The target is the organic hydroperoxide resistance protein from Brachybacterium.

Target sequence: MTSADPSSPSDPESRPRPLYTARVDNSRGTSGQVRAHEGPASLDVGQRRDGAAAEPEVVLPTGSPSSPAQGFNPEQFLAMAWSTCLGETLRVVLSERGLAHESRVSVEVEMHRDPVGGFRFTPRAVVSVEEMAPEEVRELAEAAHARCPVSKILTGQGASDVELVVAPRG

Starting minibinder: SSEEREMQRQLVAIAWLLMAIFLLNIRMGNIRGARRALRMIRREIDKMKNPHHKRVNLGFYNALKSMVQ

Modelled complex:
Amino acid sequence: MTSADPSSPSDPESRPRPLYTARVDNSRGTSGQVRAHEGPASLDVGQRRDGAAAEPEVVLPTGSPSSPAQGFNPEQFLAMAWSTCLGETLRVVLSERGLAHESRVSVEVEMHRDPVGGFRFTPRAVVSVEEMAPEEVRELAEAAHARCPVSKILTGQGASDVELVVAPRG
Amino acid sequence: SSEEREMQRQLVAIAWLLMAIFLLNIRMGNIRGARRALRMIRREIDKMKNPHHKRVNLGFYNALKSMVQ
Repeated sequence: MTSADPSSPSDPESRPRPLYTARVDNSRGTSGQVRAHEGPASLDVGQRRDGAAAEPEVVLPTGSPSSPAQGFNPEQFLAMAWSTCLGETLRVVLSERGLAHESRVSVEVEMHRDPVGGFRFTPRAVVSVEEMAPEEVRELAEAAHARCPVSKILTGQGASDVELVVAPRG
Repeated sequence: SSEEREMQRQLVAIAWLLMAIFLLNIRMGNIRGARRALRMIRREIDKMKNPHHKRVNLGFYNALKSMVQ
């Protein structure tokens, strides 16, 4: 049988392809909006600026990585949670420094098959702050990342506080 | 208090993280875990004072609840 060596020295991107990627943008933290790019709908988190109540008809059919457009899935909810938590923490960091720039956090959550069995998520956040140099944005984003509760879970900070309990057969 | 207002801002993100946990338990066939997550989701929604946050998330909650009845 042919032995396949997939390595290609000329391939600029040799990382594995995910089985699925959820992409979510948050603007204005919990006072703004969350948009899932390849999901069933965008979701307004806060009150719209024009005062109109956003009353989405929430339909949450079970979705799978193979049919993500039919409903929200765990990857989207994780991306929504992190983008919103990090976005709100960033707004707090900006406010503490007397800055009023608008900020945005986009999160992608990739699902990969895990070599040790099951699946693995690879989350990635992209932070932007209007009218600010990238080096300054990085410092602010790192400060927000260090304080964001979801970031702490994702990076394992305080792992000794995480408890796994097996229920007794009583 | 200012701590309560800060907590209120984060409740949506916390609820959505718990919803991801619920759906992961469903994907893995762990119904007991899913029901436990559902109770935690409802608890967080009940803390929400923002009526738009609460209404949207109760909608999510009811849809999730129907998956384990």

All structures and binding effects described here are computed predictions, not experimental measurements.

## Variant 1: Val12→Ala

Val12, on the binder's first helix, has no consistent contact with the target. Does trimming it with Val12→Ala matter?

Prediction: Binding is weaker, and the starting design remains the current lead. The variant has no reliable placement on the target, and the contacts do not explain why.

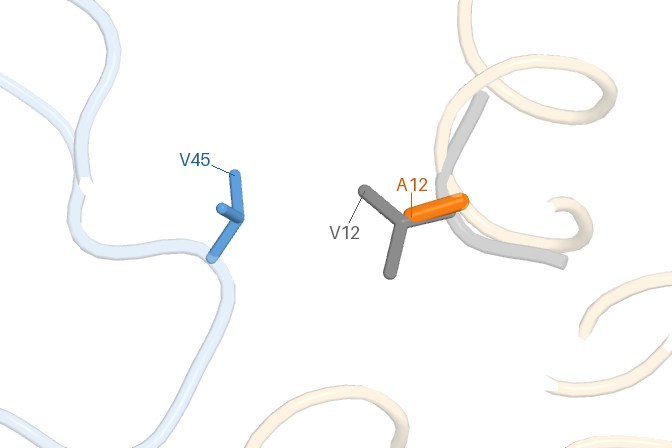
Val12→Ala beside target Val45, with the old side chain in gray, the new one in orange and the target in blue. Only one of the repeated predictions is pictured each time, with dashes for its possible hydrogen bonds; the discussion ignores those that don't recur across predictions.

## Variant 2: Gln10→His and Leu64→Tyr

Gln10 on helix 1 grazes target Cys85, Glu88 and Thr89, while Leu64 on helix 3 rests against target Leu60. What happens when Gln10→His and Leu64→Tyr put rings at both sites?

Prediction: The pair underperforms in silico and is dropped. No dependable bound structure emerges, so neither the contacts nor the share of each mutation can be worked out.

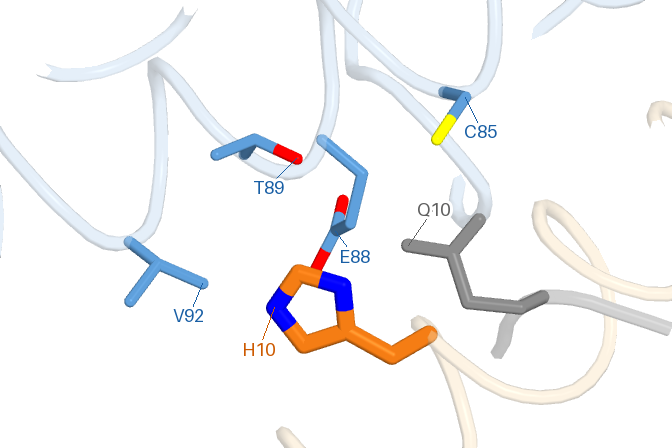
Gln10→His with target Cys85, Glu88, Thr89 and Val92.

## Variant 3: Val56→Leu

The binder's Val56, on helix 3, touches the target's loop residues Leu43 and Pro56. How does the extra carbon of Val56→Leu fare?

Prediction: The mutation is computed to be favorable and is carried forward. Leucine touches only target Pro56 here, so added contacts do not explain the gain. Its greater tendency to form a helix may contribute.

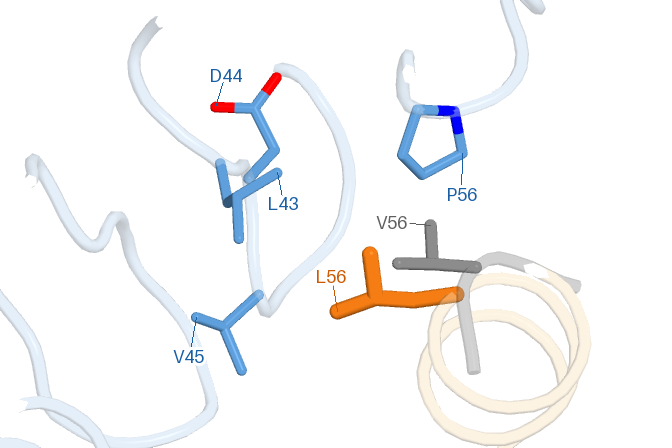
Val56→Leu with target Leu43, Asp44, Val45 and Pro56.

## Variant 4: Gln10→Tyr and Leu17→Phe

On helix 1 of the current lead, Gln10 lies against target Pro149 and Leu17 against target Ala81. How does this surface take the aromatic rings of Gln10→Tyr and Leu17→Phe?

Prediction: The variant outperforms the current lead in silico, and both mutations are kept. Tyr10 retains target Pro149, adds Cys85 and hydrogen-bonds to Thr89, while Phe17 meets target Leu78 and Ile153. The rings plausibly cover more nonpolar surface, with tyrosine also supplying a polar partner, but neither mutation can be credited alone.

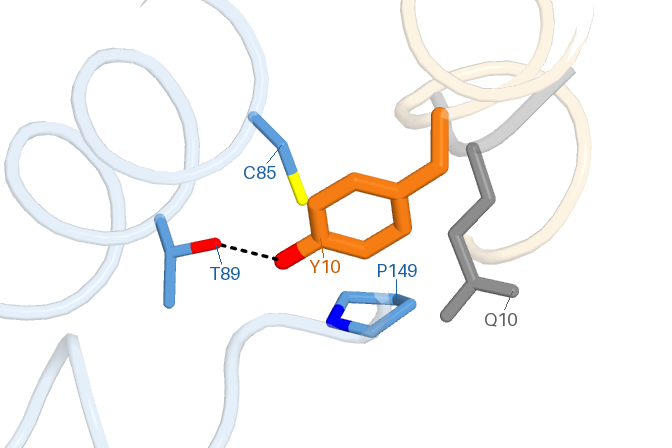
Gln10→Tyr with target Cys85, Thr89 and Pro149.

## Variant 5: Trp16→Lys

Trp16, midway along helix 1, sits among target Val34, Val45, Phe77, Met80, Ala81 and Thr84. What follows when Trp16→Lys puts a long, flexible, charged side chain there?

Prediction: Modelled binding is far weaker, and Trp16 stays. The variant finds no convincing position on the target. Lysine probably leaves much of this pocket empty and brings a charge into largely nonpolar surroundings.

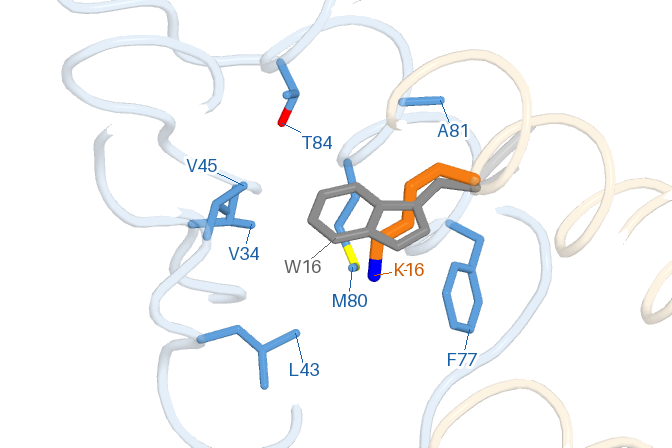
Trp16→Lys, overlaid on the current lead's pose, with target Val34, Val45, Phe77 and Met80.

## Variant 6: Arg27→Gln and Leu56→Tyr

Arg27 on helix 1 leans on target Pro74 and forms a salt bridge with Glu75. The binder's Leu56 now touches target Val58. What is the effect of Arg27→Gln with Leu56→Tyr?

Prediction: The combination is computed to be strongly unfavorable and is set aside, with no trustworthy complex to inspect. Neutral glutamine cannot keep the salt bridge, and tyrosine may crowd the target loop. Either could account for the loss.

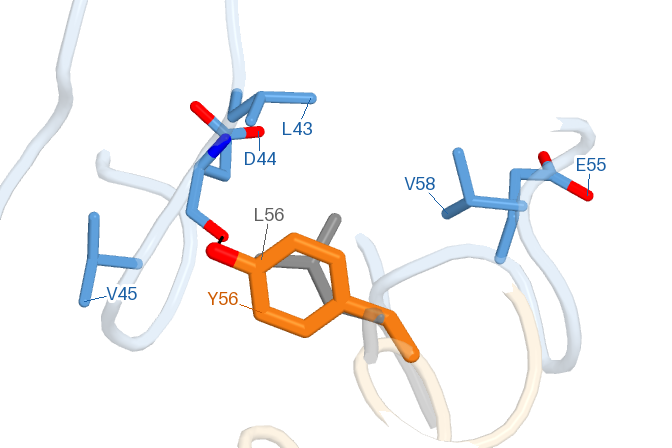
Leu56→Tyr with target Leu43, Glu55 and Val58.

## Variant 7: Ile26→Lys and Ala63→Glu

Ile26 on helix 1 makes no lasting target contact, and Ala63 on helix 3 touches target Leu60. What do the charges introduced by Ile26→Lys and Ala63→Glu do?

Prediction: This variant underperforms by a wide margin in silico and is not kept. Its placement is uncertain. Glutamate may sit poorly against the target's nonpolar Leu60, or losing isoleucine may disturb the binder's own packing.

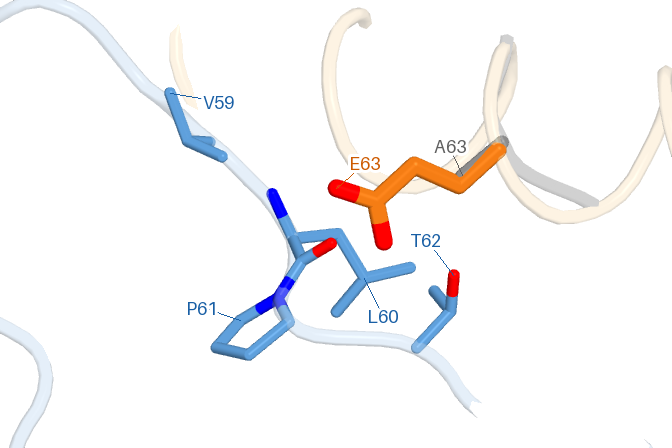
Ala63→Glu, overlaid on the current lead's pose, with target Val59, Leu60, Pro61 and Thr62.

## Variant 8: Arg27→Glu and Leu56→Lys

The binder's Arg27 still pairs with target Glu75 beside Pro74, and its Leu56 meets target Val58. What if Arg27→Glu reverses one charge while Leu56→Lys adds another?

Prediction: Binding is expected to be much weaker, so the current lead stands. No clear bound arrangement appears. Repulsion from target Glu75 and a charge against Val58 are both plausible causes, and this variant cannot separate them.

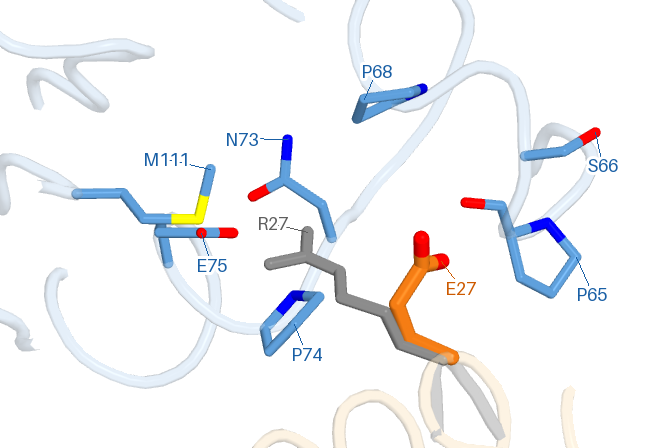
Arg27→Glu, overlaid on the current lead's pose, with target Asn73, Pro74 and Glu75.

## Variant 9: His52→Ile

His52 on helix 3 hydrogen-bonds to the backbone of the target loop at Asp44, Val45 and Gly46, and also rests on Gly46. How does the nonpolar swap His52→Ile compare?

Prediction: It is computed to be unfavorable, and His52 is retained. Ile52 touches target Gly46 and Arg48, and the binder's Tyr10 picks up target Glu88, but the hydrogen bonds from position 52 vanish. The added packing apparently does not make up for them.

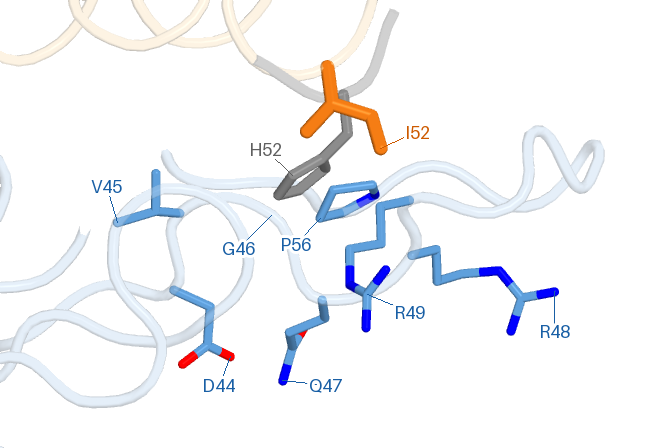
His52→Ile with target Asp44, Val45, Gly46 and Arg48.

## Variant 10: Trp16→His and His52→Ala

The binder's Trp16 occupies the pocket around target Phe77 and Met80, while its His52 holds the target backbone from Asp44 to Gly46. What comes of shrinking both, with Trp16→His and His52→Ala?

Prediction: Computed binding is far weaker, and neither mutation is adopted. Without a reliable structure, the likely reading is that histidine is too small and polar for the pocket, that alanine gives up hydrogen bonds to the loop, or both.

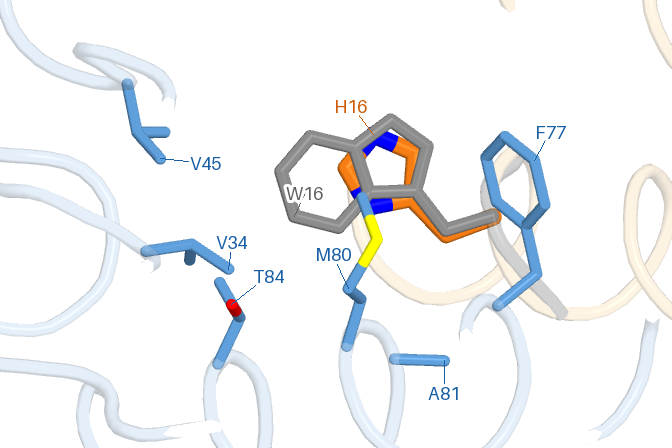
Trp16→His, overlaid on the current lead's pose, with target Val34, Phe77, Met80 and Ala81.

## Variant 11: Ala13→Pro

Ala13 lies within helix 1 and touches target Cys85. What does Ala13→Pro, which ties the side chain back to the backbone, do here?

Prediction: Binding is predicted to be stronger, and this variant becomes the current lead. Pro13 keeps target Cys85 and adds Ala81. Proline usually strains a helix because it lacks a backbone hydrogen-bond donor, but its compact ring may fit this surface well enough to outweigh that cost.

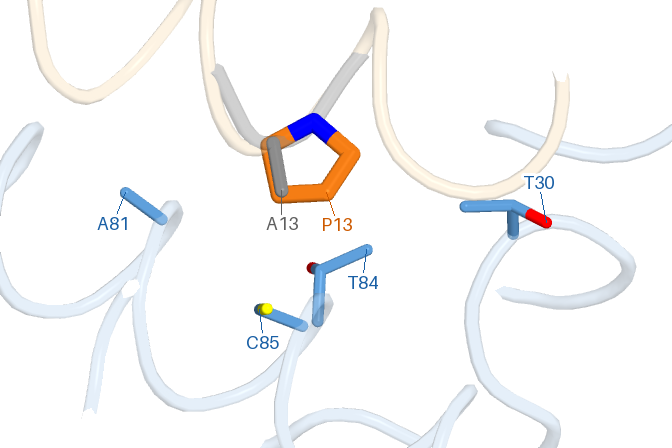
Ala13→Pro with target Thr30, Ala81, Thr84 and Cys85.

## Variant 12: His52→Leu and His53→Ser

On helix 3, His52 now hydrogen-bonds to the target backbone at Asp44 and Gly46, and His53 does so at Thr30 and Val45. Where do His52→Leu and His53→Ser leave the design?

Prediction: It underperforms in silico, so both histidines stay. Leu52 lies against target Gln47, and Ser53 only brushes target Gly46. Neither reproduces the backbone hydrogen bonds, which probably loosens the hold on these loops.

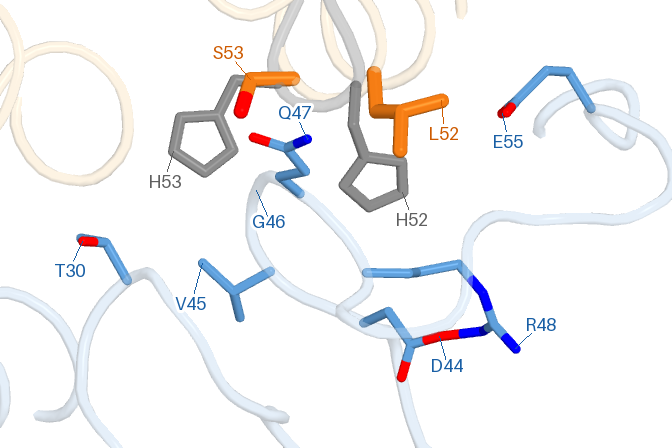
His52→Leu and His53→Ser with target Thr30, Asp44, Val45, Gly46 and Gln47.

## Variant 13: Trp16→Phe

In the current lead, Trp16 reaches target Val34, Leu43, Val45, Phe77, Met80, Ala81 and Thr84. How does a smaller hydrophobic ring, Trp16→Phe, compare?

Prediction: The swap is computed to be unfavorable and is not kept. Phe16 retains target Phe77, Met80 and Ala81 but loses the rest. The binder's Pro13 also trades target Ala81 for Thr30 and Thr84. The penalty is milder than with lysine, suggesting that phenylalanine has suitable chemistry but too little reach.

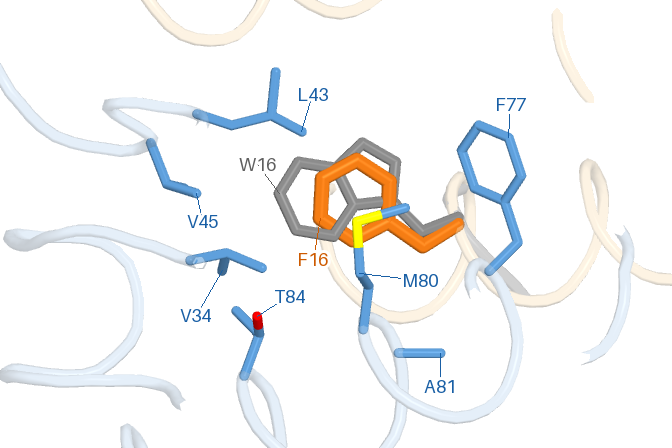
Trp16→Phe with target Val34, Leu43, Val45, Phe77, Met80 and Ala81.

## Variant 14: Trp16→Asp

The binder's Trp16 spans the space from target Val34 and Leu43 to Phe77 and Met80. What happens with a short acidic side chain, Trp16→Asp?

Prediction: Much weaker binding is expected, and the current lead is unchanged. The variant settles into no credible complex. Aspartate would leave a cavity, and burying its charge away from water is likely to be costly.

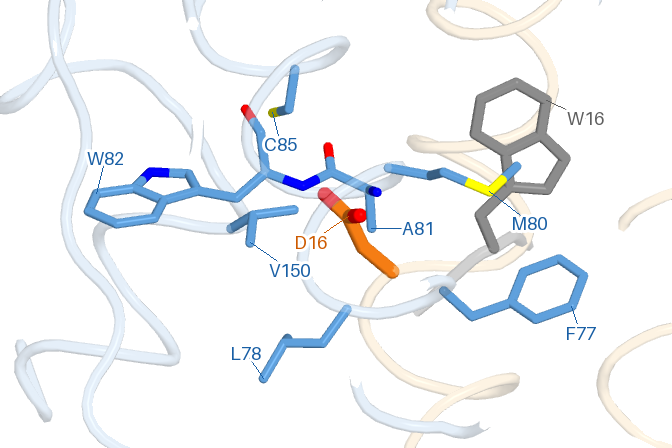
Trp16→Asp, overlaid on the current lead's pose, with target Phe77, Leu78, Met80 and Ala81.

## Variant 15: Leu56→Phe and Ala63→Leu

On helix 3, Leu56 now rests on target Leu43, and Ala63 just skims target Leu60. What does the added hydrophobic bulk of Leu56→Phe and Ala63→Leu bring?

Prediction: The pair underperforms the current lead in silico and is discarded. Phe56 meets target Val58 in place of Leu43, and Leu63 makes no consistent target contact. The larger side chains may shift how the helix sits without adding useful packing.

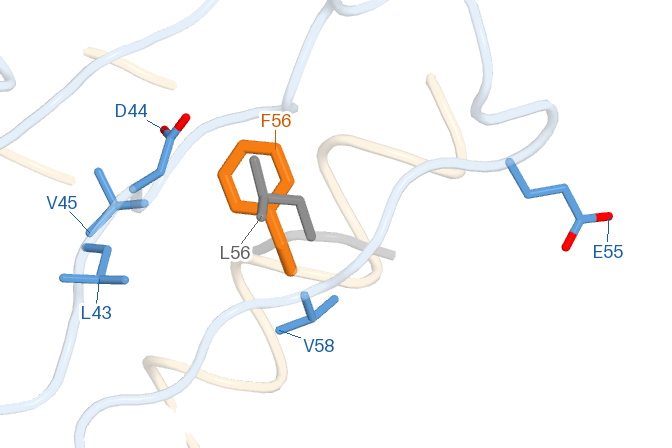
Leu56→Phe with target Leu43, Glu55 and Val58.

## Variant 16: Trp16→Ser and His53→Trp

The binder's Trp16 fills the pocket by target Phe77, and its His53 hydrogen-bonds to the target backbone at Thr30 and Val45. What if Trp16→Ser and His53→Trp move the tryptophan from helix 1 to helix 3?

Prediction: The exchange is computed to be highly unfavorable and is left behind. Its bound geometry is unresolved. Serine probably leaves the pocket vacant, and Trp53 may disrupt the loop hydrogen bonds, though their separate costs are unknown.

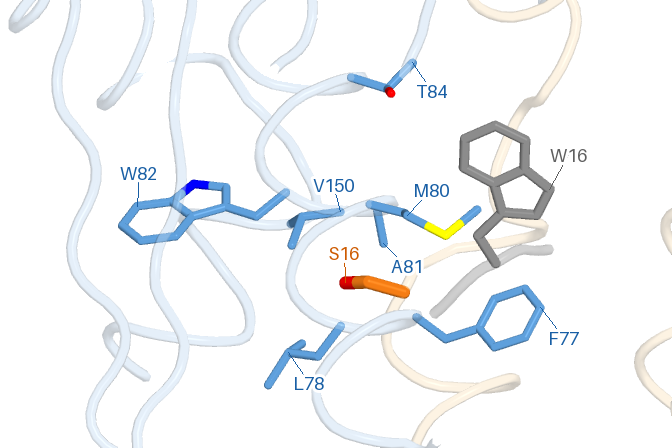
Trp16→Ser, overlaid on the current lead's pose, with target Phe77, Met80, Ala81 and Thr84.

## What the predictions favor

The best design overall is variant 11, which carries Gln10→Tyr, Ala13→Pro, Leu17→Phe and Val56→Leu. Its predicted binding is far stronger than that of the starting design, and its interface is modelled with confidence.

Final sequence: SSEEREMQRYLVPIAWFLMAIFLLNIRMGNIRGARRALRMIRREIDKMKNPHHKRLNLGFYNALKSMVQ

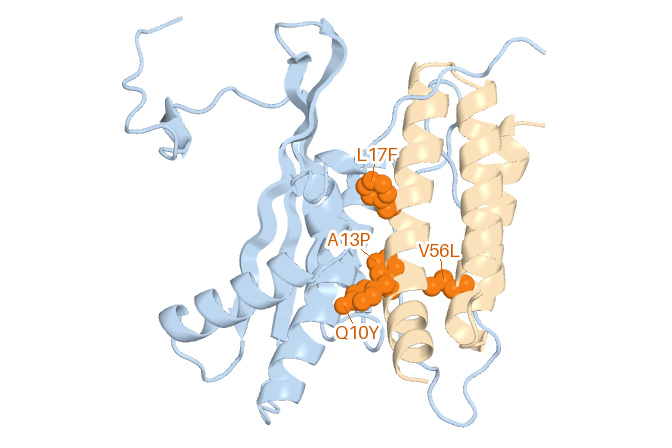
The whole final complex, with the target in pale blue, the binder in pale orange and the side chains that differ from the start as orange spheres.

The predictions favor a largely hydrophobic helix 1 anchored by Trp16, whose broad ring spans the pocket around target Val34, Phe77 and Met80. Nearby, they favor a compact proline at binder position 13 and the aromatic pair Tyr10 and Phe17. The binder's Met19, Ala20, Leu23 and Leu24 extend the nonpolar face around target Pro74 and Phe77, though no variant tests them. Its Arg9 and Arg27 flank that face with salt bridges to target Glu88 and Glu75, respectively. Arg9 is untested, and Arg27 changes only alongside another mutation.

On helix 3, the predictions favor histidines at 52 and 53 that hydrogen-bond to the target's loop backbone, and a medium-sized leucine at 56. The binder's Phe60, also untested, covers target Leu43, Leu60 and Phe77.

They disfavor smaller or charged side chains at binder position 16 and loss of the histidine hydrogen bonds. On the evidence of paired mutations only, they also argue against removing the positive charge at 27 or placing charge or extra bulk at 56 and 63.